The binder in this story covers a patch of helix and loop on a DUF5615 domain-containing protein from a Pyrinomonadaceae bacterium. On that surface, a tryptophan and nearby leucines sit among positively charged arginines and negatively charged acidic residues.

Target sequence: MKKKILLDHCLDWRLERYLPGHKVVTALDMGWDKVKNGALLSLAEGESFEVFITADQNLQYQQNLSGRTISIIVLVTQRNVLASLIPLAPKVLLTLETIQPGELVEVSA

Starting design, a 79-residue minibinder: DSFENLPSREELEAMLRALERLAKRNGYSKAARRAIWLVRQMMDEYKNEDEEEREAELREDWKELMKLIEEIIEELRRQ

This is the structural model for those sequences.
């Protein structure tokens, strides 16, 4: 099922090339790269984004996700670089098929 | 390939300042935003002590940055 996805600006935008079948927009391209977590999630929901993908592993401890409509995928790698993110793409695509509104799922190798 | 073609960290810092000034004056186009992000990423890559990983990552990023620079130049020519 096609999702509208927001990629956090901490992620290399080239990752979008590895997420076919979805509408992927980056916070970087939207000019939202200086907007912080809670405000960013609210902006994303206001623009009908369904999934937010980030490398910020502490998001769930910093933000109350109860009642959110947007789902969150947290990418877990030793280094936040494109070469380390690409191998996660298949699992991200599988997670996108099952993730529910307001749910946070961590994806790692 | 040729290590001589990769910018130093100091040269990247100078490029970052120039890109930010251009973007401030001409608007933050998609290409300008990506170029600024990528220069910052390349500066961070110099912190990687693994020389082979660092060189490989810098070469890939440098290729992409050159494409973005060409896009920015074309945007300025159209103004």
């Amino acid at each position: 099922m096609k999702k509208k996805i927001l990629l956090d600006h901490c992620l290399d935008w080239r990752l979008e090339r590895y997420l076919p079948g979805h509408k992927v927009v980056t916070a970087l391209d939207m000019g939202w790269d200086k907007v912080k977590n809670g405000a960013l999630l609210s902006l994303a929901e206001g623009e009908s984004f369904e999934v937010f993908i980030t490398a910020d592993q502490n998001l769930q401890y910093q933000q109350n996700l109860s009642g959110r409509t947007i789902s969150i995928i947290v990418l877990v790698t030793q280094r936040n670089v494109l070469a380390s993110l690409i191998p996660l793409a298949p699992k991200v695509l599988l997670t996108l098929e099952t993730i529910q509104p307001g749910e946070l799922v961590e994806v790692s190798a | 390939d040729s290590f001589e073609n990769l910018p130093s960290r100091e040269e990247l810092e100078a490029m970052l300042r120039a890109l930010e000034r251009l973007a401030k004056r001409n608007g933050y186009s998609k290409a300008a935003r990506r170029a600024i992000w990528l220069v910052r990423q390349m500066m961070d890559e110099y912190k990687n002590e693994d020389e082979e990983e660092r060189e490989a990552e810098l070469r890939e990023d440098w290729k992409e940055l050159m494409k973005l620079i060409e896009e920015i130049i074309e945007e300025l020519r159209r103004q």

The binder's second helix lies against target W13, L28 and D29, while its third helix also touches W13 and presents acidic side chains to target R14, R17 and R79. All structures and binding outcomes here are computed, not measured. Each mutant is made by editing the best design so far and is compared with it.

The first mutant combines R34D and W37Y in the second helix. Binder R34 rests against target W13 and forms salt bridges with target E16 and D29. Binder W37 hydrogen-bonds to the backbone of target H9 and nestles among L11, D12, W13 and L28. How does this mutant stack up against the starting design on predicted binding?

Result: Far behind it. No reliable bound structure emerges. An aspartate probably repels the acidic residues that arginine paired with, and tyrosine may not fill the tryptophan's space, but the two effects cannot be separated.

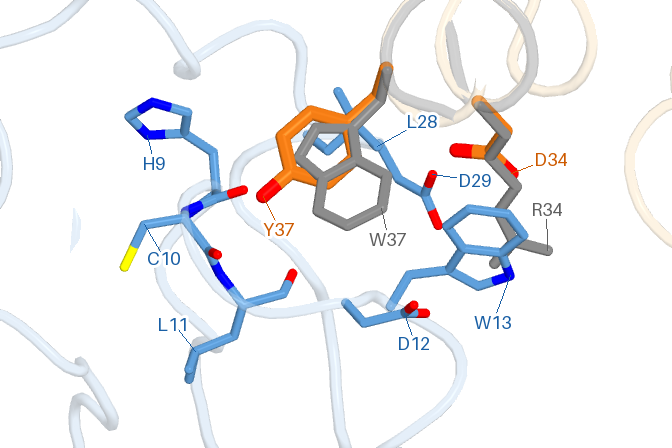
R34D and W37Y laid onto the earlier design's pose near target H9, W13, L28 and D29, with old side chains gray, new ones orange and target residues blue. Only one of the repeated predictions is pictured each time, with dashes for its possible hydrogen bonds; a bond that most other predictions lack is treated as absent in the text.

Binder E52, in the third helix, has no lasting contact with the target. Is the E52A mutant predicted to be a weaker or stronger partner?

Result: Stronger, the prediction suggests, and E52A is carried forward. The alanine makes no lasting contact either, so the interface does not explain the gain. Alanine's preference for helices may help.

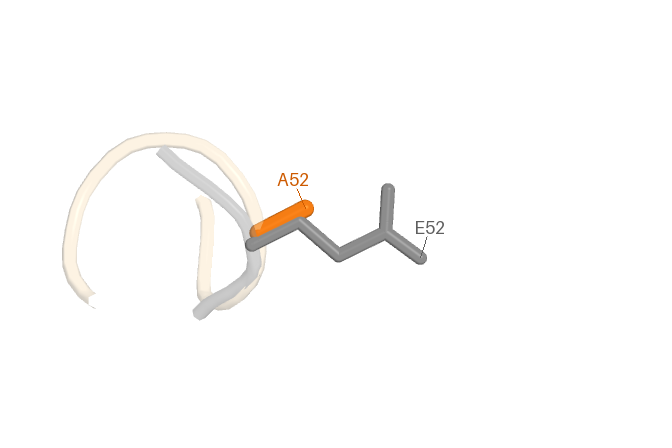
E52A, with no target residue close enough to draw.

Next come R33H and W37V. Binder R33 leans on target L28 and D29, while binder W37 bonds to the target's H9 backbone and touches D12, W13 and L28. Is this mutant predicted to bind more strongly?

Result: No, it is predicted to bind far more weakly, and its placement on the target is uncertain. Valine has neither tryptophan's broad ring nor its side-chain hydrogen-bond donor, a plausible cause, though the shorter histidine may contribute.

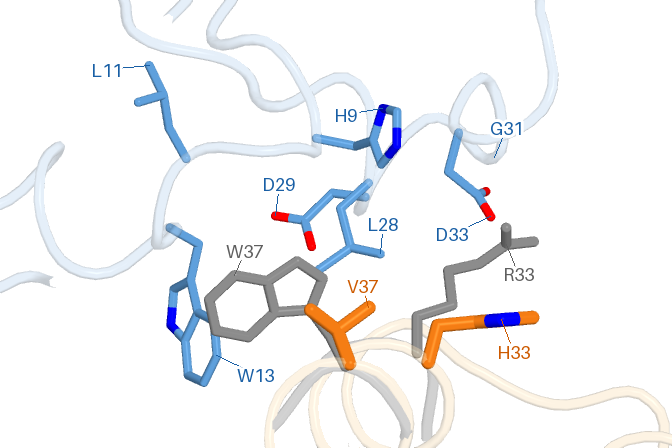
R33H and W37V laid onto the earlier design's pose near target H9, L11, W13, L28 and D29.

Binder E64, in the third helix, lies against target W13 and R14 and forms a salt bridge with R17. After E64S, is the binder expected to bind more or less avidly?

Result: Apparently neither; predicted binding is about the same, and the edit is not kept. Serine touches target R14 and hydrogen-bonds to it, which may offset the lost salt bridge.

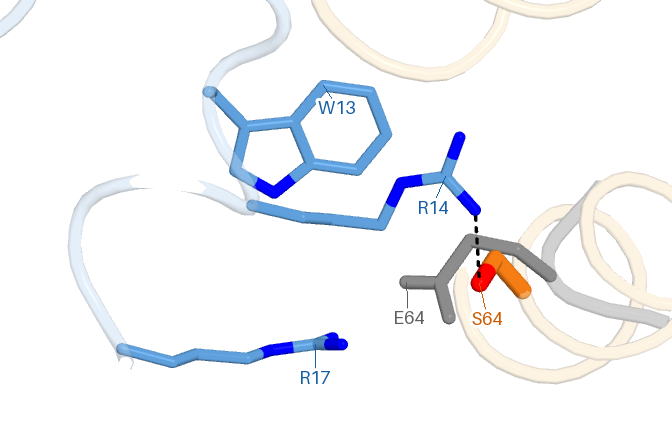
E64S beside target W13, R14 and R17.

A23G changes a residue in the binder's first helix that has no regular contact with the target. How does it compare with the best design so far on predicted binding?

Result: Roughly level, so A23 stays. Glycine does not engage the target either, and any loosening of the helix seems to matter little here.

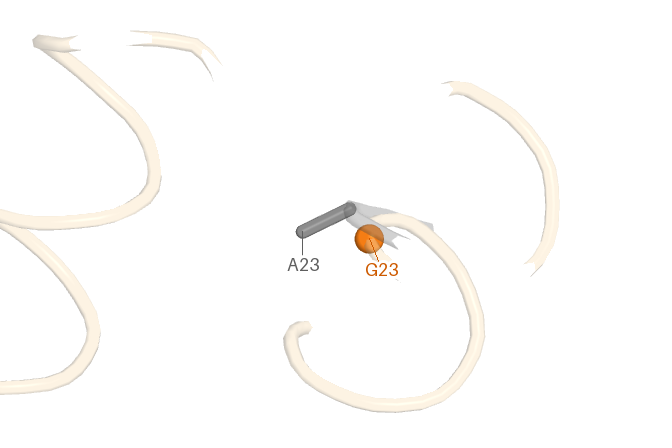
A23G, with no target residue near enough to show.

N48R and E64D arrive together. Binder N48, in a loop, only grazes target R79, while binder E64 touches target W13 and R14 and pairs with R17. Is this mutant a weaker or stronger partner in the prediction?

Result: Much weaker, as modelled, with no convincing bound arrangement. The new arginine may repel target R79, or aspartate may hold its charge in the wrong place. Serine was just tolerated at position 64, so shortening alone is an unlikely explanation.

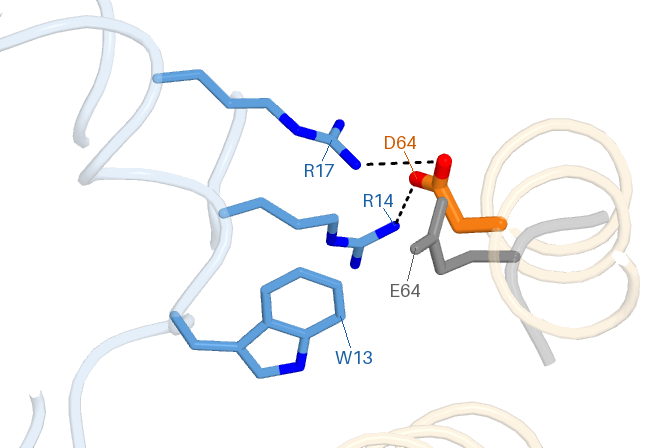
E64D beside target W13, R14 and R17.

E57T and D61Y each remove a negative charge from the third helix. Binder E57 forms a salt bridge with target R79. Binder D61 forms one with target R14 but also sits near the like-charged target D12. Is this mutant predicted to bind more strongly?

Result: Yes, predicted binding is stronger, and both edits are kept. T57 hydrogen-bonds to target R79, and Y61 brushes target D12, R14, N80 and V81. Their neighbors adjust too: binder E45 pairs with target R79, binder E53 settles against it, and binder E60 pairs with target R14, while binder E64 loses its bridge to target R17. Relief of the repulsion with target D12 and the new pairings may both help, but neither edit can be credited alone.

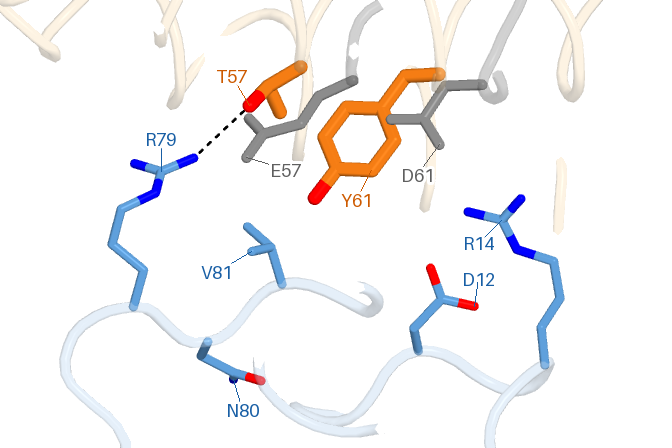
E57T and D61Y among target D12, R14, R79, N80 and V81.

Back in the second helix, the edits are L38A and E45K. Binder L38 rests on target W13, and binder E45 has its new salt bridge to target R79. After these edits, should we expect more or less avid binding?

Result: Far less avid, by the prediction, and no dependable complex forms. Lysine probably repels target R79, and alanine would cover less of target W13. Either could account for the loss.

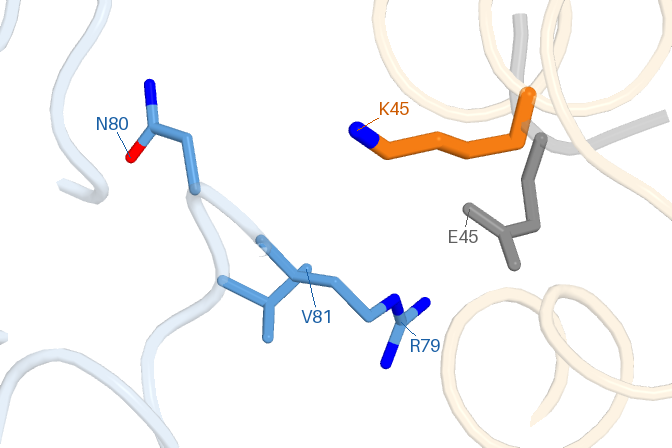
E45K near target R79, N80 and V81.

R34S and L38V shrink two binder side chains that touch target W13, with R34 also bridging to target D29. Where does this mutant stand against the best design so far on computed binding?

Result: Far behind. Both new residues still touch target W13, but position 34 loses its salt bridge, and binder W37 slips off target L28. Binder K30 now pairs with target D29, and binder R33 hydrogen-bonds to the backbone of target L28. These gains apparently cannot replace what the larger side chains supplied.

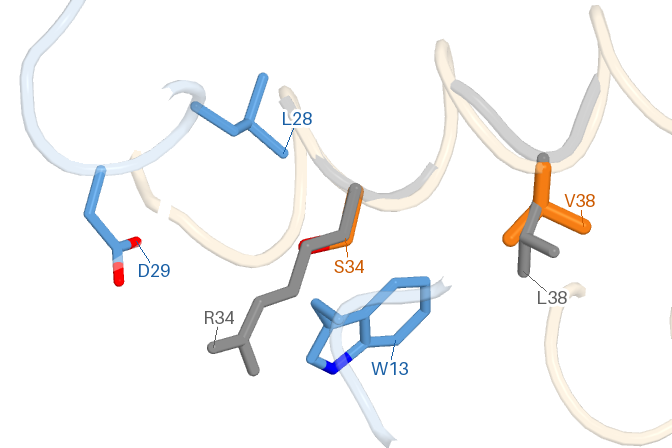
R34S and L38V near target W13, L28 and D29.

Another mutant pairs L38M with E64R. Binder L38 and E64 both touch target W13, and E64 now lies against target R14 in a salt bridge. Does the prediction make this a weaker or stronger partner?

Result: Much weaker, as computed. Methionine still reaches target W13, but R64 puts a positive charge beside target R17. Trading attraction for repulsion is a likely cause, although methionine may also fit less well.

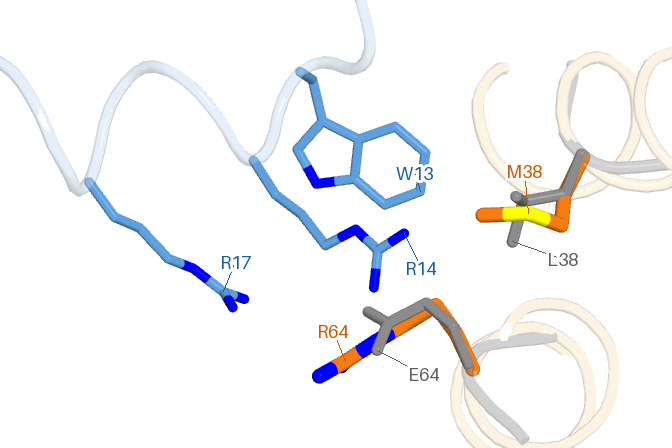
L38M and E64R beside target W13, R14 and R17.

E64S now returns, in a design where binder E64 touches target W13 and R14 and bridges to R14 instead of R17. Is this mutant predicted to bind more strongly?

Result: No, it is predicted to bind more weakly. Serine hydrogen-bonds to target R14 but gives up the packing and the salt bridge. The same edit was neutral earlier, which suggests that E64 matters more once E57T and D61Y are in place.

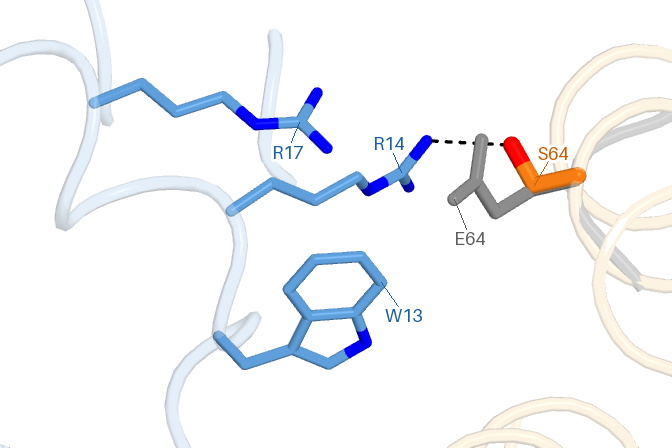
E64S with target W13, R14 and R17.

Binder R59 sits in the third helix without a consistent target contact. After R59L, is binding modelled as more or less avid?

Result: Less avid, in the model. Leucine makes no consistent contact either, so the contacts offer no explanation. The arginine may help stabilize its own acid-rich helix.

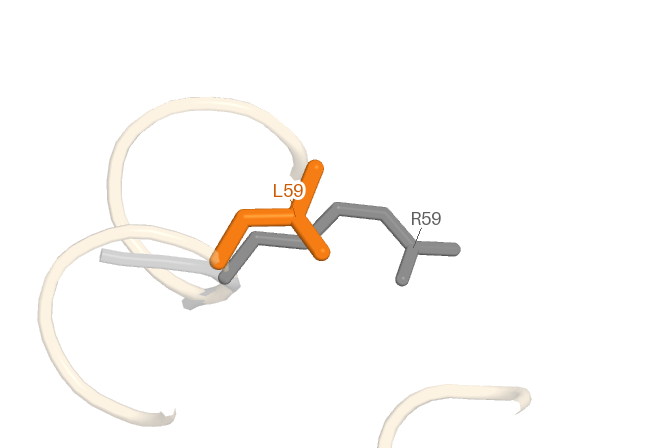
R59L, with no target residue close enough to draw.

K30I and R34E both change second-helix residues that meet target D29. Binder K30 lies against it, while binder R34 pairs with its charge and touches target W13. How does this mutant stack up on predicted binding?

Result: Far behind the best design so far, with no trustworthy placement on the target. Removing positive charges and adding a negative one near target D29 is probably unfavorable. Every mutant replacing R34 has fared badly, though always with a second edit alongside.

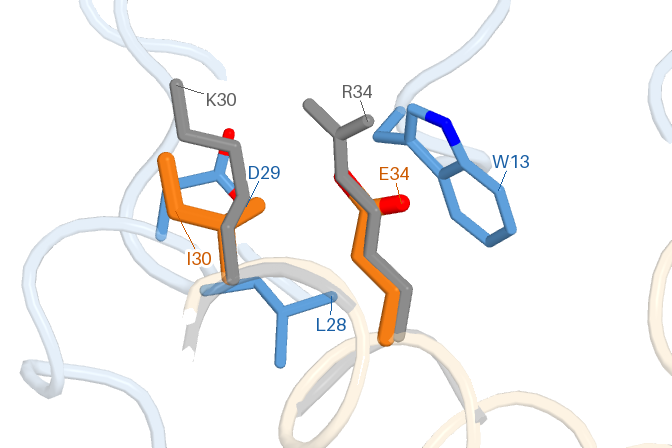
K30I and R34E laid onto the earlier design's pose near target W13, L28 and D29.

Next are S2I and E60D. Binder S2, in a loop at the start of the chain, has no lasting target contact, while third-helix E60 forms a salt bridge with target R14. Is this mutant expected to be a weaker or stronger partner?

Result: Stronger, the prediction says, and both edits are carried forward. I2 makes no lasting contact, and D60 keeps the bridge despite sitting near the like-charged target D12. Binder E64 regains its bridge to target R17, while binder E53 loses its packing against target R79 but keeps the charge pairing. The restored bridge may explain the gain, though neither edit is tested alone.

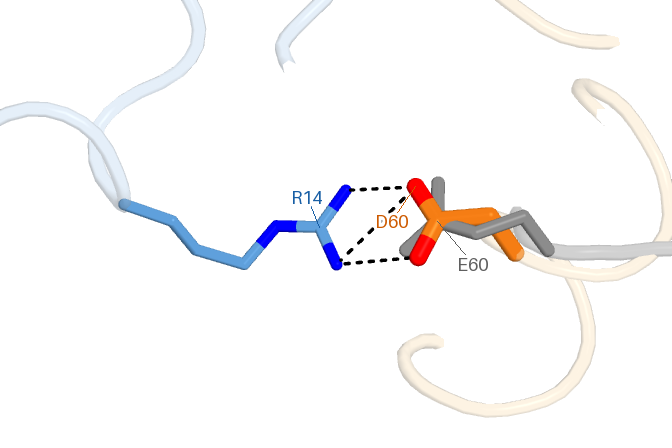
E60D beside target R14.

R59L is tried on this updated design, where binder R59 still has no regular target contact. Is the mutant predicted to bind more strongly this time?

Result: No, predicted binding is again weaker. Leucine gains no regular contact, and the repeated loss hints at a role for the arginine within the binder itself.

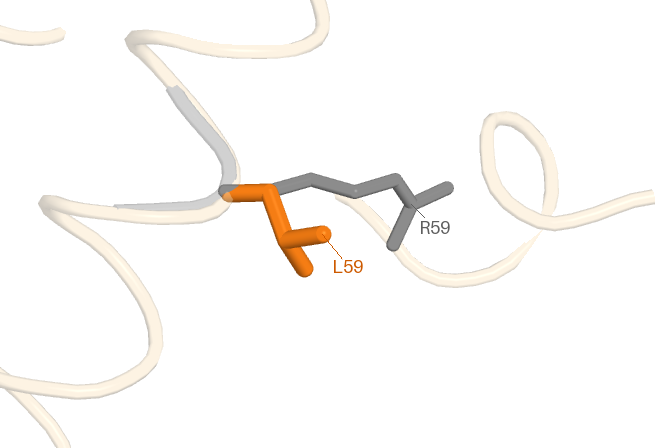
R59L, with no target residue near enough to show.

Binder K30, in the second helix, rests against target D29. After K30M, is the binder expected to bind more or less avidly?

Result: Far less avidly, as computed. Methionine still touches target D29 and is similar in size to lysine, but it is uncharged. The positive charge therefore seems to matter even without a steady salt bridge.

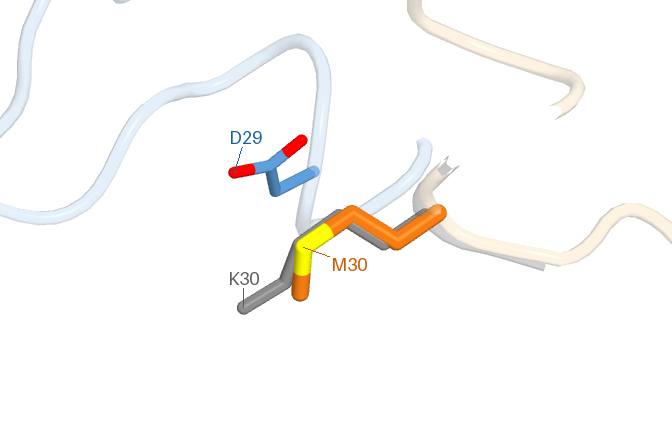
K30M beside target D29.

The best design overall carries S2I, E52A, E57T, E60D and D61Y. It is predicted to bind far better than the start, with a confidently modelled interface.

Final sequence: DIFENLPSREELEAMLRALERLAKRNGYSKAARRAIWLVRQMMDEYKNEDEAEREATLRDYWKELMKLIEEIIEELRRQ

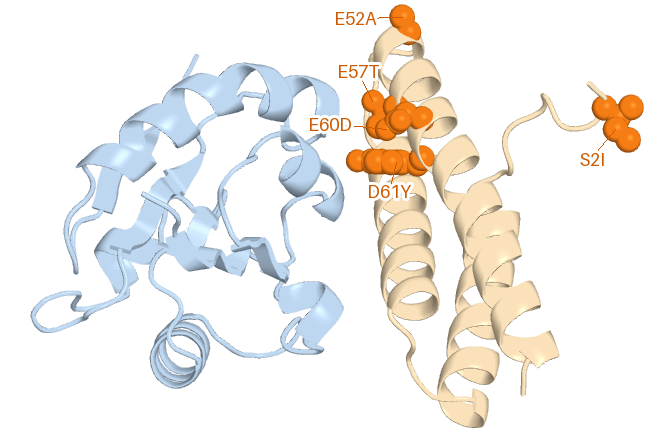
The final complex, with the target pale blue, the binder pale orange and side chains that differ from the start shown as orange spheres.

So what does this target want? The predictions favor large hydrophobic side chains around target W13, supplied by binder W37, L38 and L68, with W37 also bonding to the backbone of target H9. Beside target D29, they favor the positive charges of binder K30 and R34, with R33 packed alongside. K30 has direct support from a single edit, whereas R33, R34, W37 and L38 were changed only in double mutants, and L68 never.

Toward the target's arginines, the predictions favor acidic or hydrogen-bonding partners: binder E45, E53 and T57 for target R79, binder D60 and E64 for target R14, and E64 again for target R17. More negative charge is not always better, since the favored design has neutral residues at 57 and 61, the latter near target D12. The predictions argue against shrinking the side chains around target W13, stripping positive charge from beside target D29, pointing positive residues at the target's arginines, or putting leucine in place of binder R59, even though that position has no steady contact with the target.